The target is the leucine-responsive regulatory protein from Alphaproteobacteria, a member of a family of transcriptional regulators. The site combines a helix, running from about Ile113 to Glu125, with a strand from Lys130 to Phe136 and the loops at either end of that strand. Each of those numbers refers to the target chain.

Target sequence: MDDLDLKILRILQSDSRMTVAEIGKQVGLSSSPCWKRINKLTKDKIIIKHTAILNQKKLGYNLIAFVSIKTANHSEGWLKNFSKKISLMQEVIEFYRMAGDVDYMLKVIVRDIEQYDSFYKKIIEIEGLKEVSSRFSMEMIKNDISVPI

Starting binder: GPKVIKLVYENDDFLLVLDLTREGKNASASVTLKIKSRKSLKKIPKVHKEFAKVLKKFIKEVWQ

The two are predicted to dock like this:
């Protein structure tokens, strides 16, 4: 990966609707070599997918919770099943295995407390949990999904 | 001083804590469940629903 690839990636992270010709013009490439670079970046899984970023507040998703989980079971089979179950929950938009005093951290987005309560019921039905702690976000000051390249 | 609401329900099987704090424009809200035993966890959803009503009111007041 070279400096031209990085310039292409920066453009795509800010406006992916820009045409190959327009991207090429900004980085000093004609359309064919620019297109070949973008295809290689996609094939190499540097560019994973193209998607839209939505305004969750305008869509009525007004509650963000950060959920810490401590587990009593650390077996590989339990962890695989737990991870699969959490990953299928649409309310969970980020899911991390943590180092330190908690085992997992979830970022949960829901419309309101009623939907959070419904999500919470799904979590507490999972066997092998020792502690579930939710902290509620009061304000989203920054939510930048860009990689700082 | 800060305004604090702390609700605690504890039995032999679990501890549930609602912890709400407001000091001027600063606020925090958390709900923590510690599971002591898997014997009778069916009560957790009922108690949590009651805590959620208090939490809803708090969030509405702070958000406004």
């Amino acid at each position: 990966m070279d400096d031209l690839d990085l310039k292409i990636l920066r453009i795509l992270q800010s406006d992916s609707r820009m045409t190959v010709a327009e991207i090429g013009k900004q980085v000093g490439l004609s359309s064919s070599p620019c297109w070949k670079r973008i295809n290689k970046l996609t094939k190499d899984k540097i560019i994973i997918k193209h998607t839209a970023i939505l305004n969750q507040k305008k869509l009525g998703y007004n509650l963000i919770a950060f959920v810490s989980i401590k587990t009593a079971n650390h077996s590989e089979g339990w962890l695989k099943n737990f991870s699969k179950k959490i990953s299928l929950m649409q309310e969970v938009i980020e899911f991390y295995r943590m180092a330190g005093d908690v085992d997992y951290m979830l970022k949960v987005i829901v419309r309101d407390i009623e939907q959070y309560d419904s999500f919470y019921k799904k979590i507490i039905e999972i066997e092998g949990l020792k502690e579930v702690s939710s902290r509620f976000s009061m304000e989203m000051i920054k939510n930048d999904i860009s990689v700082p390249i | 001083g800060p305004k604090v609401i702390k609700l605690v329900y504890e039995n032999d099987d679990f501890l549930l804590v609602l912890d709400l704090t407001r000091e001027g424009k600063n606020a925090s809200a958390s709900v923590t469940l510690k599971i002591k035993s898997r014997k009778s966890l069916k009560k957790i959803p009922k108690v949590h629903k009651e805590f959620a009503k208090v939490l809803k009111k708090f969030i509405k007041e702070v958000w406004q």

The binder is a 64-residue miniprotein. Its third strand pairs with the target strand through backbone hydrogen bonds from Ala29, Val31, Leu33 and Ile35, while its helix lies against the target helix. Residues numbered above 64 are always the target's, and lower ones are the binder's unless I say otherwise. All the structures and binding effects here come from computation, not experiment. Each step mutates the current lead, initially the starting binder, and is judged against it.

Provided Ile44Leu and His48Arg are both present, the binder's hold on the target is predicted to loosen sharply. In the starting helix, Ile44 rests against Ile124, and His48 sits among Tyr116, Asp117 and Tyr120, hydrogen bonding to the aspartate. The variant has no reliable bound model, so its contacts cannot be read. A long arginine may fit poorly where a compact ring sat, but either mutation could be responsible.

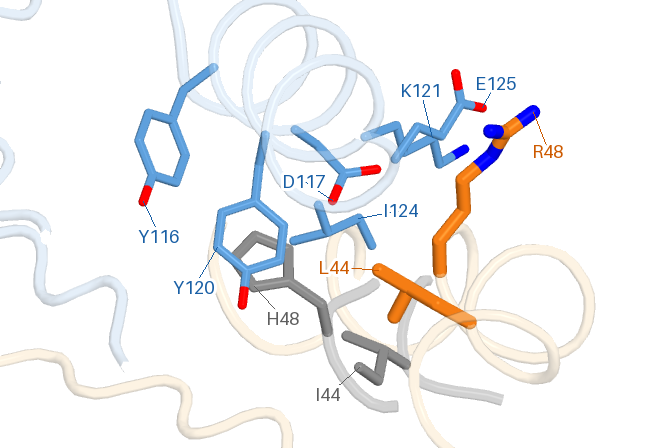
His48Arg and Ile44Leu, overlaid on the earlier pose near Asp117, Tyr120 and Ile124, with old side chains gray, new ones orange and target residues blue. Here and below, any dashes link polar atoms that lie close in one sampled model; a bond that most other predictions lack is treated as absent in the text.

In the Leu7Gln variant, predicted recognition of the target is about equal to that of the current lead. Neither side chain makes lasting contact from this position in the first strand. Elsewhere, Val31 loses its contact with Phe136 and Arg38 its contact with Glu127, at no evident cost. The starting binder remains the lead.

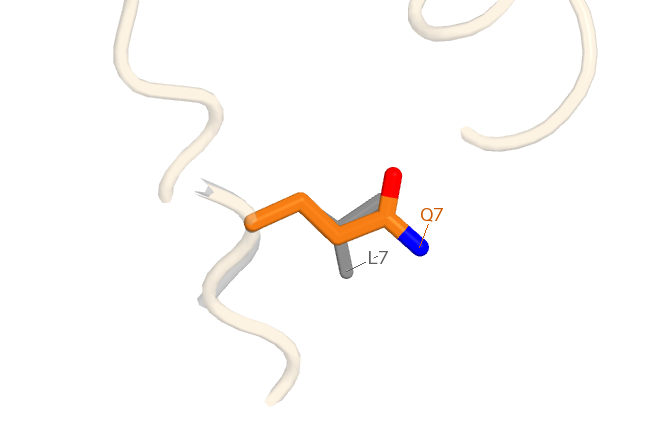
Leu7Gln, with no target residue near enough to draw.

The next step tests Leu15Lys, which is predicted to help binding and becomes the current lead. Position 15, in the second strand, has no persistent contact with the target as either leucine or lysine, so the interface does not explain the gain. A charged side chain may suit the binder's own surface better there.

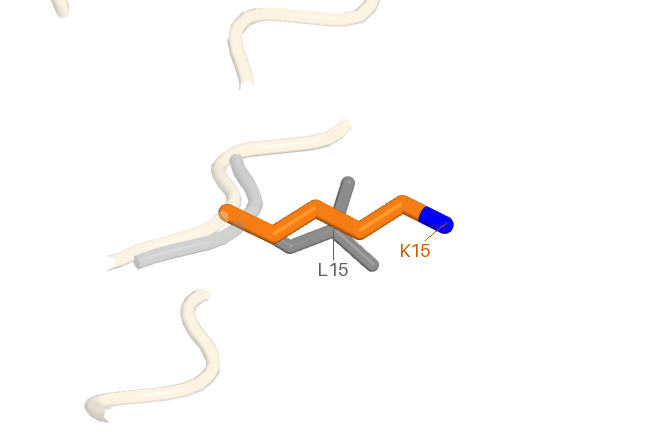
Leu15Lys, with no target residue within drawing range.

With Val31Ile, the modelled grip stays much the same, and the mutation is set aside. Both residues pair with the backbone of Ser134 and lean on Phe136. Both are also beta-branched and comfortable in a strand, and the extra carbon finds no new partner.

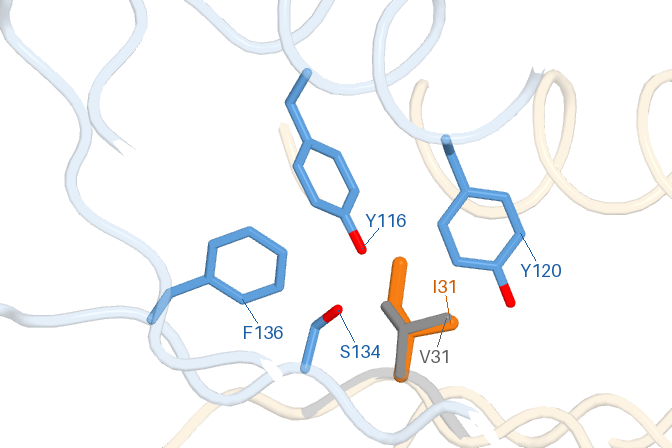
Val31Ile beside Tyr116, Tyr120, Ser134 and Phe136.

In the variant carrying Ala29Leu and Arg38Met, computed recognition is poorer than in the lead. Leucine keeps the alanine's backbone bond and side-chain contact with Phe136, but neighbouring Val31 loses touch with that ring. In the loop, Arg38 hydrogen bonds to the backbone of Glu125 and Ile126 and lies against Glu127, whereas methionine only grazes Gly128. Ile35 gains a contact with Lys130. Crowding at Phe136 and the loss of arginine's hydrogen bond donors are both plausible costs, and this step cannot separate them.

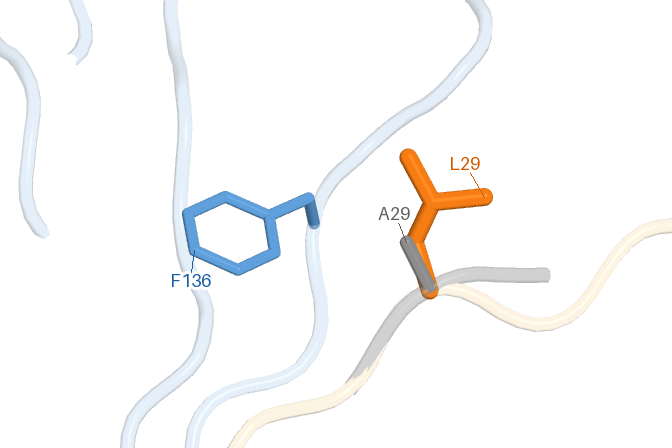
Ala29Leu next to Phe136.

Leu16Met is predicted neither to help nor to hurt binding, and the lead stands. Both hydrophobic side chains just brush Tyr120 from the second strand. His48 picks up a hydrogen bond to Tyr116 while Ala29 loses its side-chain contact with Phe136, with no apparent net effect.

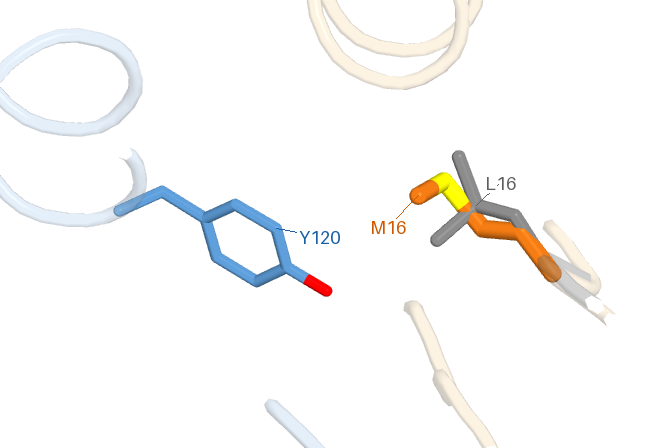
Leu16Met near Tyr120.

When Leu16Val and Leu33Glu are made together, the hold is expected to weaken greatly. The shorter valine no longer reaches Tyr120. Glutamate at 33 keeps the leucine's backbone pairing with Val132 and still lies against Tyr120, and Ser30 gains a contact with Arg135. I suspect the cost of putting a carboxylate into the largely nonpolar space by the tyrosine, although the valine may contribute too.

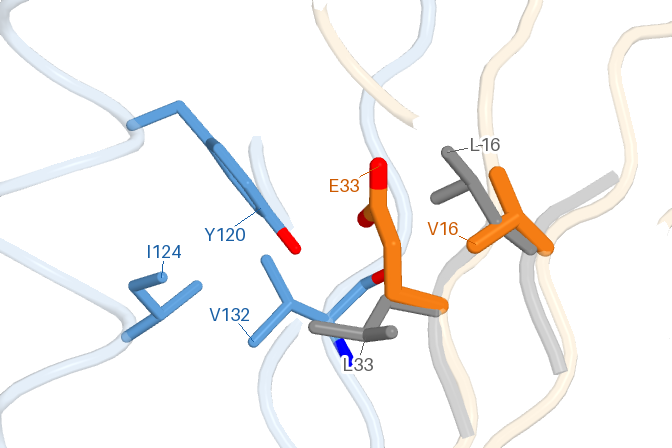
Leu33Glu and Leu16Val, with Tyr120, Ile124 and Val132.

In the Thr32Gly variant, predicted recognition is far poorer than in the lead, and no trustworthy pose emerges. Thr32 lies in the middle of the pairing strand, against Glu131 and Ser133, and hydrogen bonds to the serine. Glycine has no side chain to do either job. It also trades a good strand former for a very flexible residue, which probably unsettles the edge that the target pairs with.

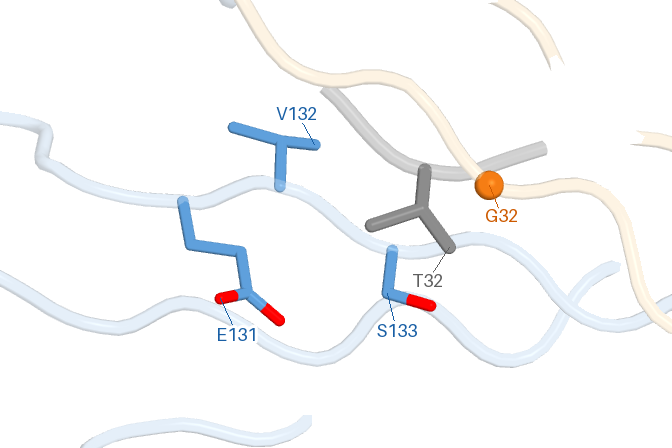
Thr32Gly, overlaid on the earlier pose beside Glu131, Val132 and Ser133.

Ile59Val leaves computed binding essentially where it was and is not adopted. This position, late in the binder's helix, meets Ile113 with either side chain. The hydrophobic contact appears to tolerate being one carbon shorter.

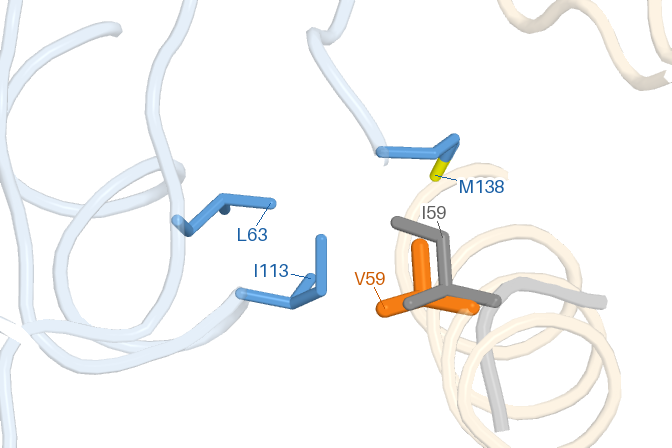
Ile59Val with the target's Leu63, Ile113 and Met138.

Given Pro45Gly, the binder's hold is predicted to tighten, and this variant takes over as lead, with Lys15 retained. Proline presses on Lys121 and Ile124, while glycine hardly reaches them, so the gain comes with less contact. Proline lacks a backbone amide hydrogen and can distort a helix. Removing its ring may let the binder's helix settle more comfortably against the target's.

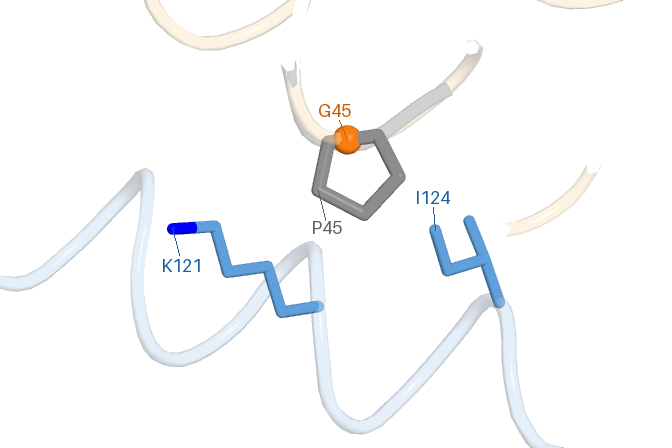
Pro45Gly facing Lys121 and Ile124.

In the Lys49Arg variant, modelled recognition matches that of the lead, which is kept. The lysine makes only glancing contact with Asp117 and Lys121 from the helix. Arginine brings its positive charge close to Lys121, hardly an attractive pairing, but one that seems to be tolerated at the rim of the interface.

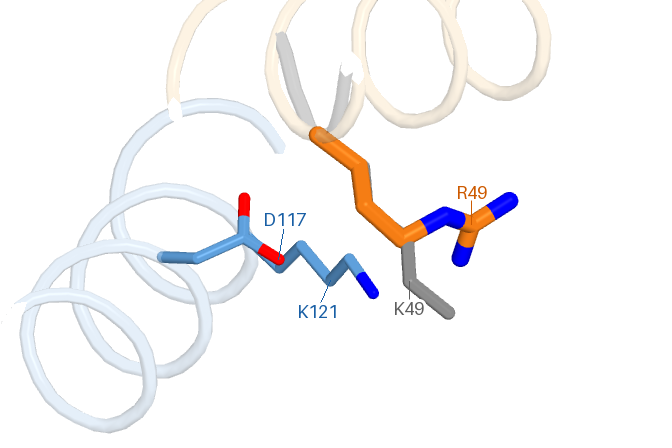
Lys49Arg near Asp117 and Lys121.

Leu33Gln, made on its own, is predicted to hurt binding badly. Glutamine preserves the backbone bond to Val132 and the contact with Tyr120, and even adds a hydrogen bond to the tyrosine. That bond presumably cannot repay the loss of a hydrophobic side chain and the burial of an amide. The result also supports my suspicion about glutamate, and suggests that polarity is costly here even without a charge.

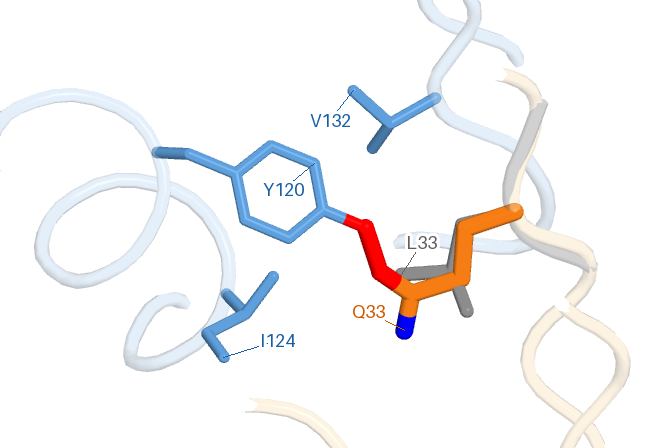
Leu33Gln among Tyr120, Ile124 and Val132.

With Leu33Tyr, the predicted hold loosens a great deal. The ring touches more of the target than leucine does, reaching Ile124 and Val132 as well as Tyr120. The backbone pairing survives, and Ile35 gains contact with Lys130. My reading is that the space suits a medium-sized aliphatic group and cannot comfortably take a bulky ring tipped with a hydroxyl. Leucine stays.

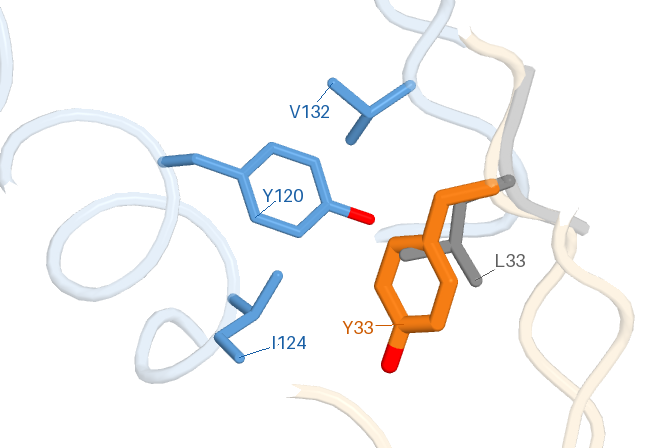
Leu33Tyr among Tyr120, Ile124 and Val132.

In the variant combining Val31Ile and Trp63Arg, predicted recognition is improved, and both mutations pass into the current lead. Ile31 makes the same contacts with Ser134 and Phe136 as valine. At the end of the helix, Trp63 lies on Ser137 and Met138, whereas arginine hydrogen bonds to the backbone of the target's Asn62. Val31Ile alone was neutral in an earlier lead, which points toward the arginine. However, Trp63Arg is never tested alone, and the two may act together.

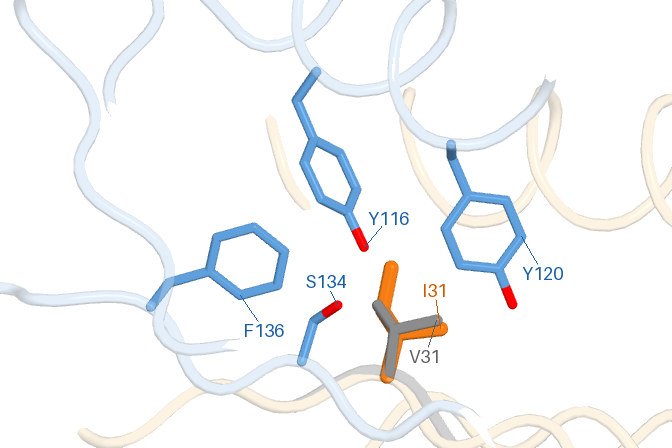
Val31Ile with Tyr116, Tyr120, Ser134 and Phe136.

Ala29Ile is computed to hurt binding and is dropped. Isoleucine keeps both the backbone bond and the side-chain contact with Phe136, and reaches Met138 as well. Since the earlier variant with leucine here also fared worse, I infer that there is little spare room between the strand and Phe136, though only the isoleucine is tested in isolation.

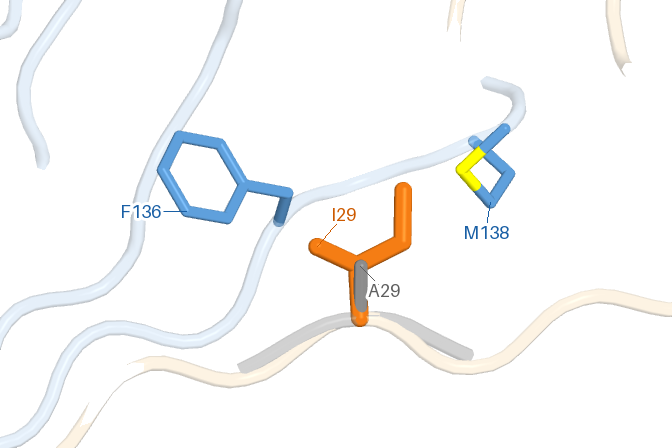
Ala29Ile beside Phe136 and Met138.

Under Gly45Ser, the expected hold is about unchanged, so glycine remains. Both residues only skim Asp117, Lys121 and Ile124. That serine does as well suggests the earlier gain came from removing proline, with no special need for glycine's flexibility.

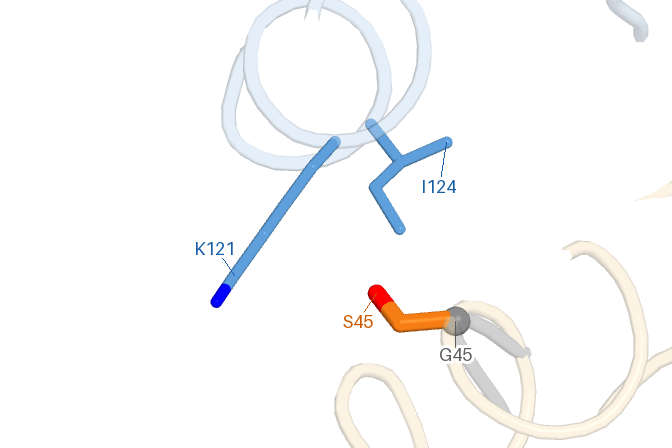
Gly45Ser facing Lys121 and Ile124.

In the variant with Lys34His and Ile44Arg, modelled recognition is poorer than in the lead. Histidine stays against Glu131 and adds a hydrogen bond, though it largely gives up the lysine's complementary charge. Arginine scarcely meets Ile124, on which the isoleucine rested. Leu33 and Ile35 gain contacts with Ile124 and Lys130 respectively, but Arg38 loses its bonds to the backbone of Glu125 and Ile126. The helix and loop may have shifted, and neither mutation can be blamed individually.

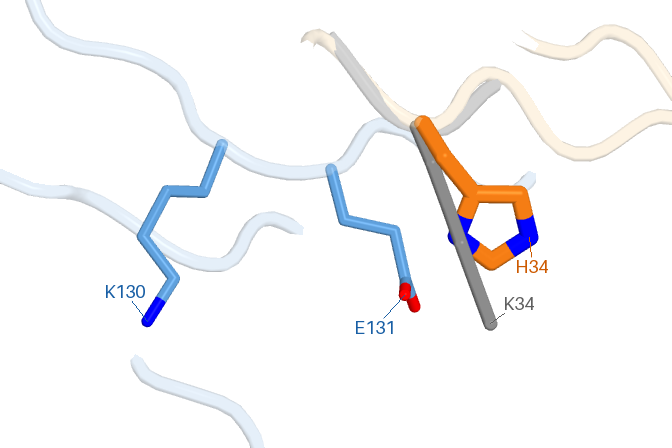
Lys34His next to Lys130 and Glu131.

His48Tyr is predicted to weaken binding and is not kept. Tyrosine still hydrogen bonds to Asp117 and lies against it and Tyr120, but the histidine's contact with Tyr116 is gone. The smaller imidazole probably nests better between the two target tyrosines. That would also fit the earlier arginine variant, although it carried a second mutation.

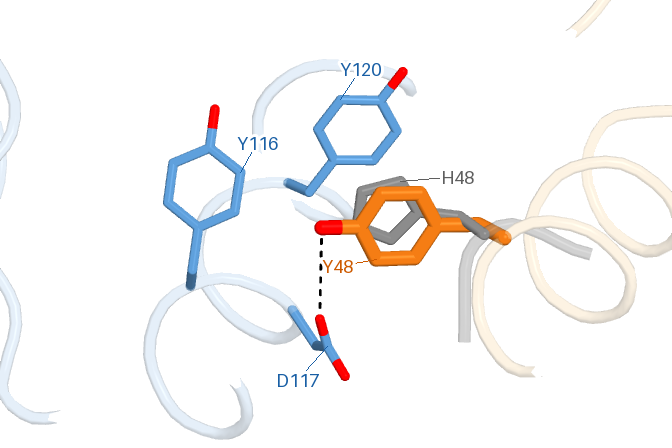
His48Tyr among Tyr116, Asp117 and Tyr120.

The best design overall carries Leu15Lys, Val31Ile, Pro45Gly and Trp63Arg. Its predicted binding is far better than that of the starting binder, and its interface is modelled with confidence.

Final binder: GPKVIKLVYENDDFKLVLDLTREGKNASASITLKIKSRKSLKKIGKVHKEFAKVLKKFIKEVRQ

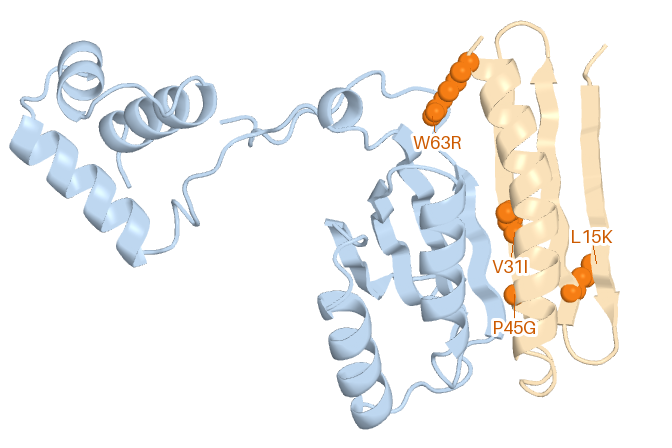
The final complex, with the target pale blue, the binder pale orange and the side chains that differ from the start shown as orange spheres.

The predictions favor a binder that pairs a well-formed strand with the target's Lys130 to Phe136 segment. Along that strand, they prefer a small alanine at 29 against Phe136, valine or isoleucine at 31, threonine at 32 to bond with Ser133, and leucine at 33 against Tyr120. The helix is best served by a compact histidine at 48 bonding to Asp117, and by glycine or serine at 45. The best model also keeps aliphatic residues at 44, 55 and 59 over Ile124, Phe136 and Ile113, and a salt bridge from Lys56 to Glu114. Arginines at 38 and 63 reach the target backbone at opposite ends of the site, though neither is tested alone. Away from the interface, lysine is favored over leucine at 15.

The computed results argue against polar or bulky residues at 33, glycine at 32, larger side chains at 29 and 48, and proline at 45. An added contact or hydrogen bond is no assurance of better predicted binding here, where matching the size and polarity of each space appears to matter more.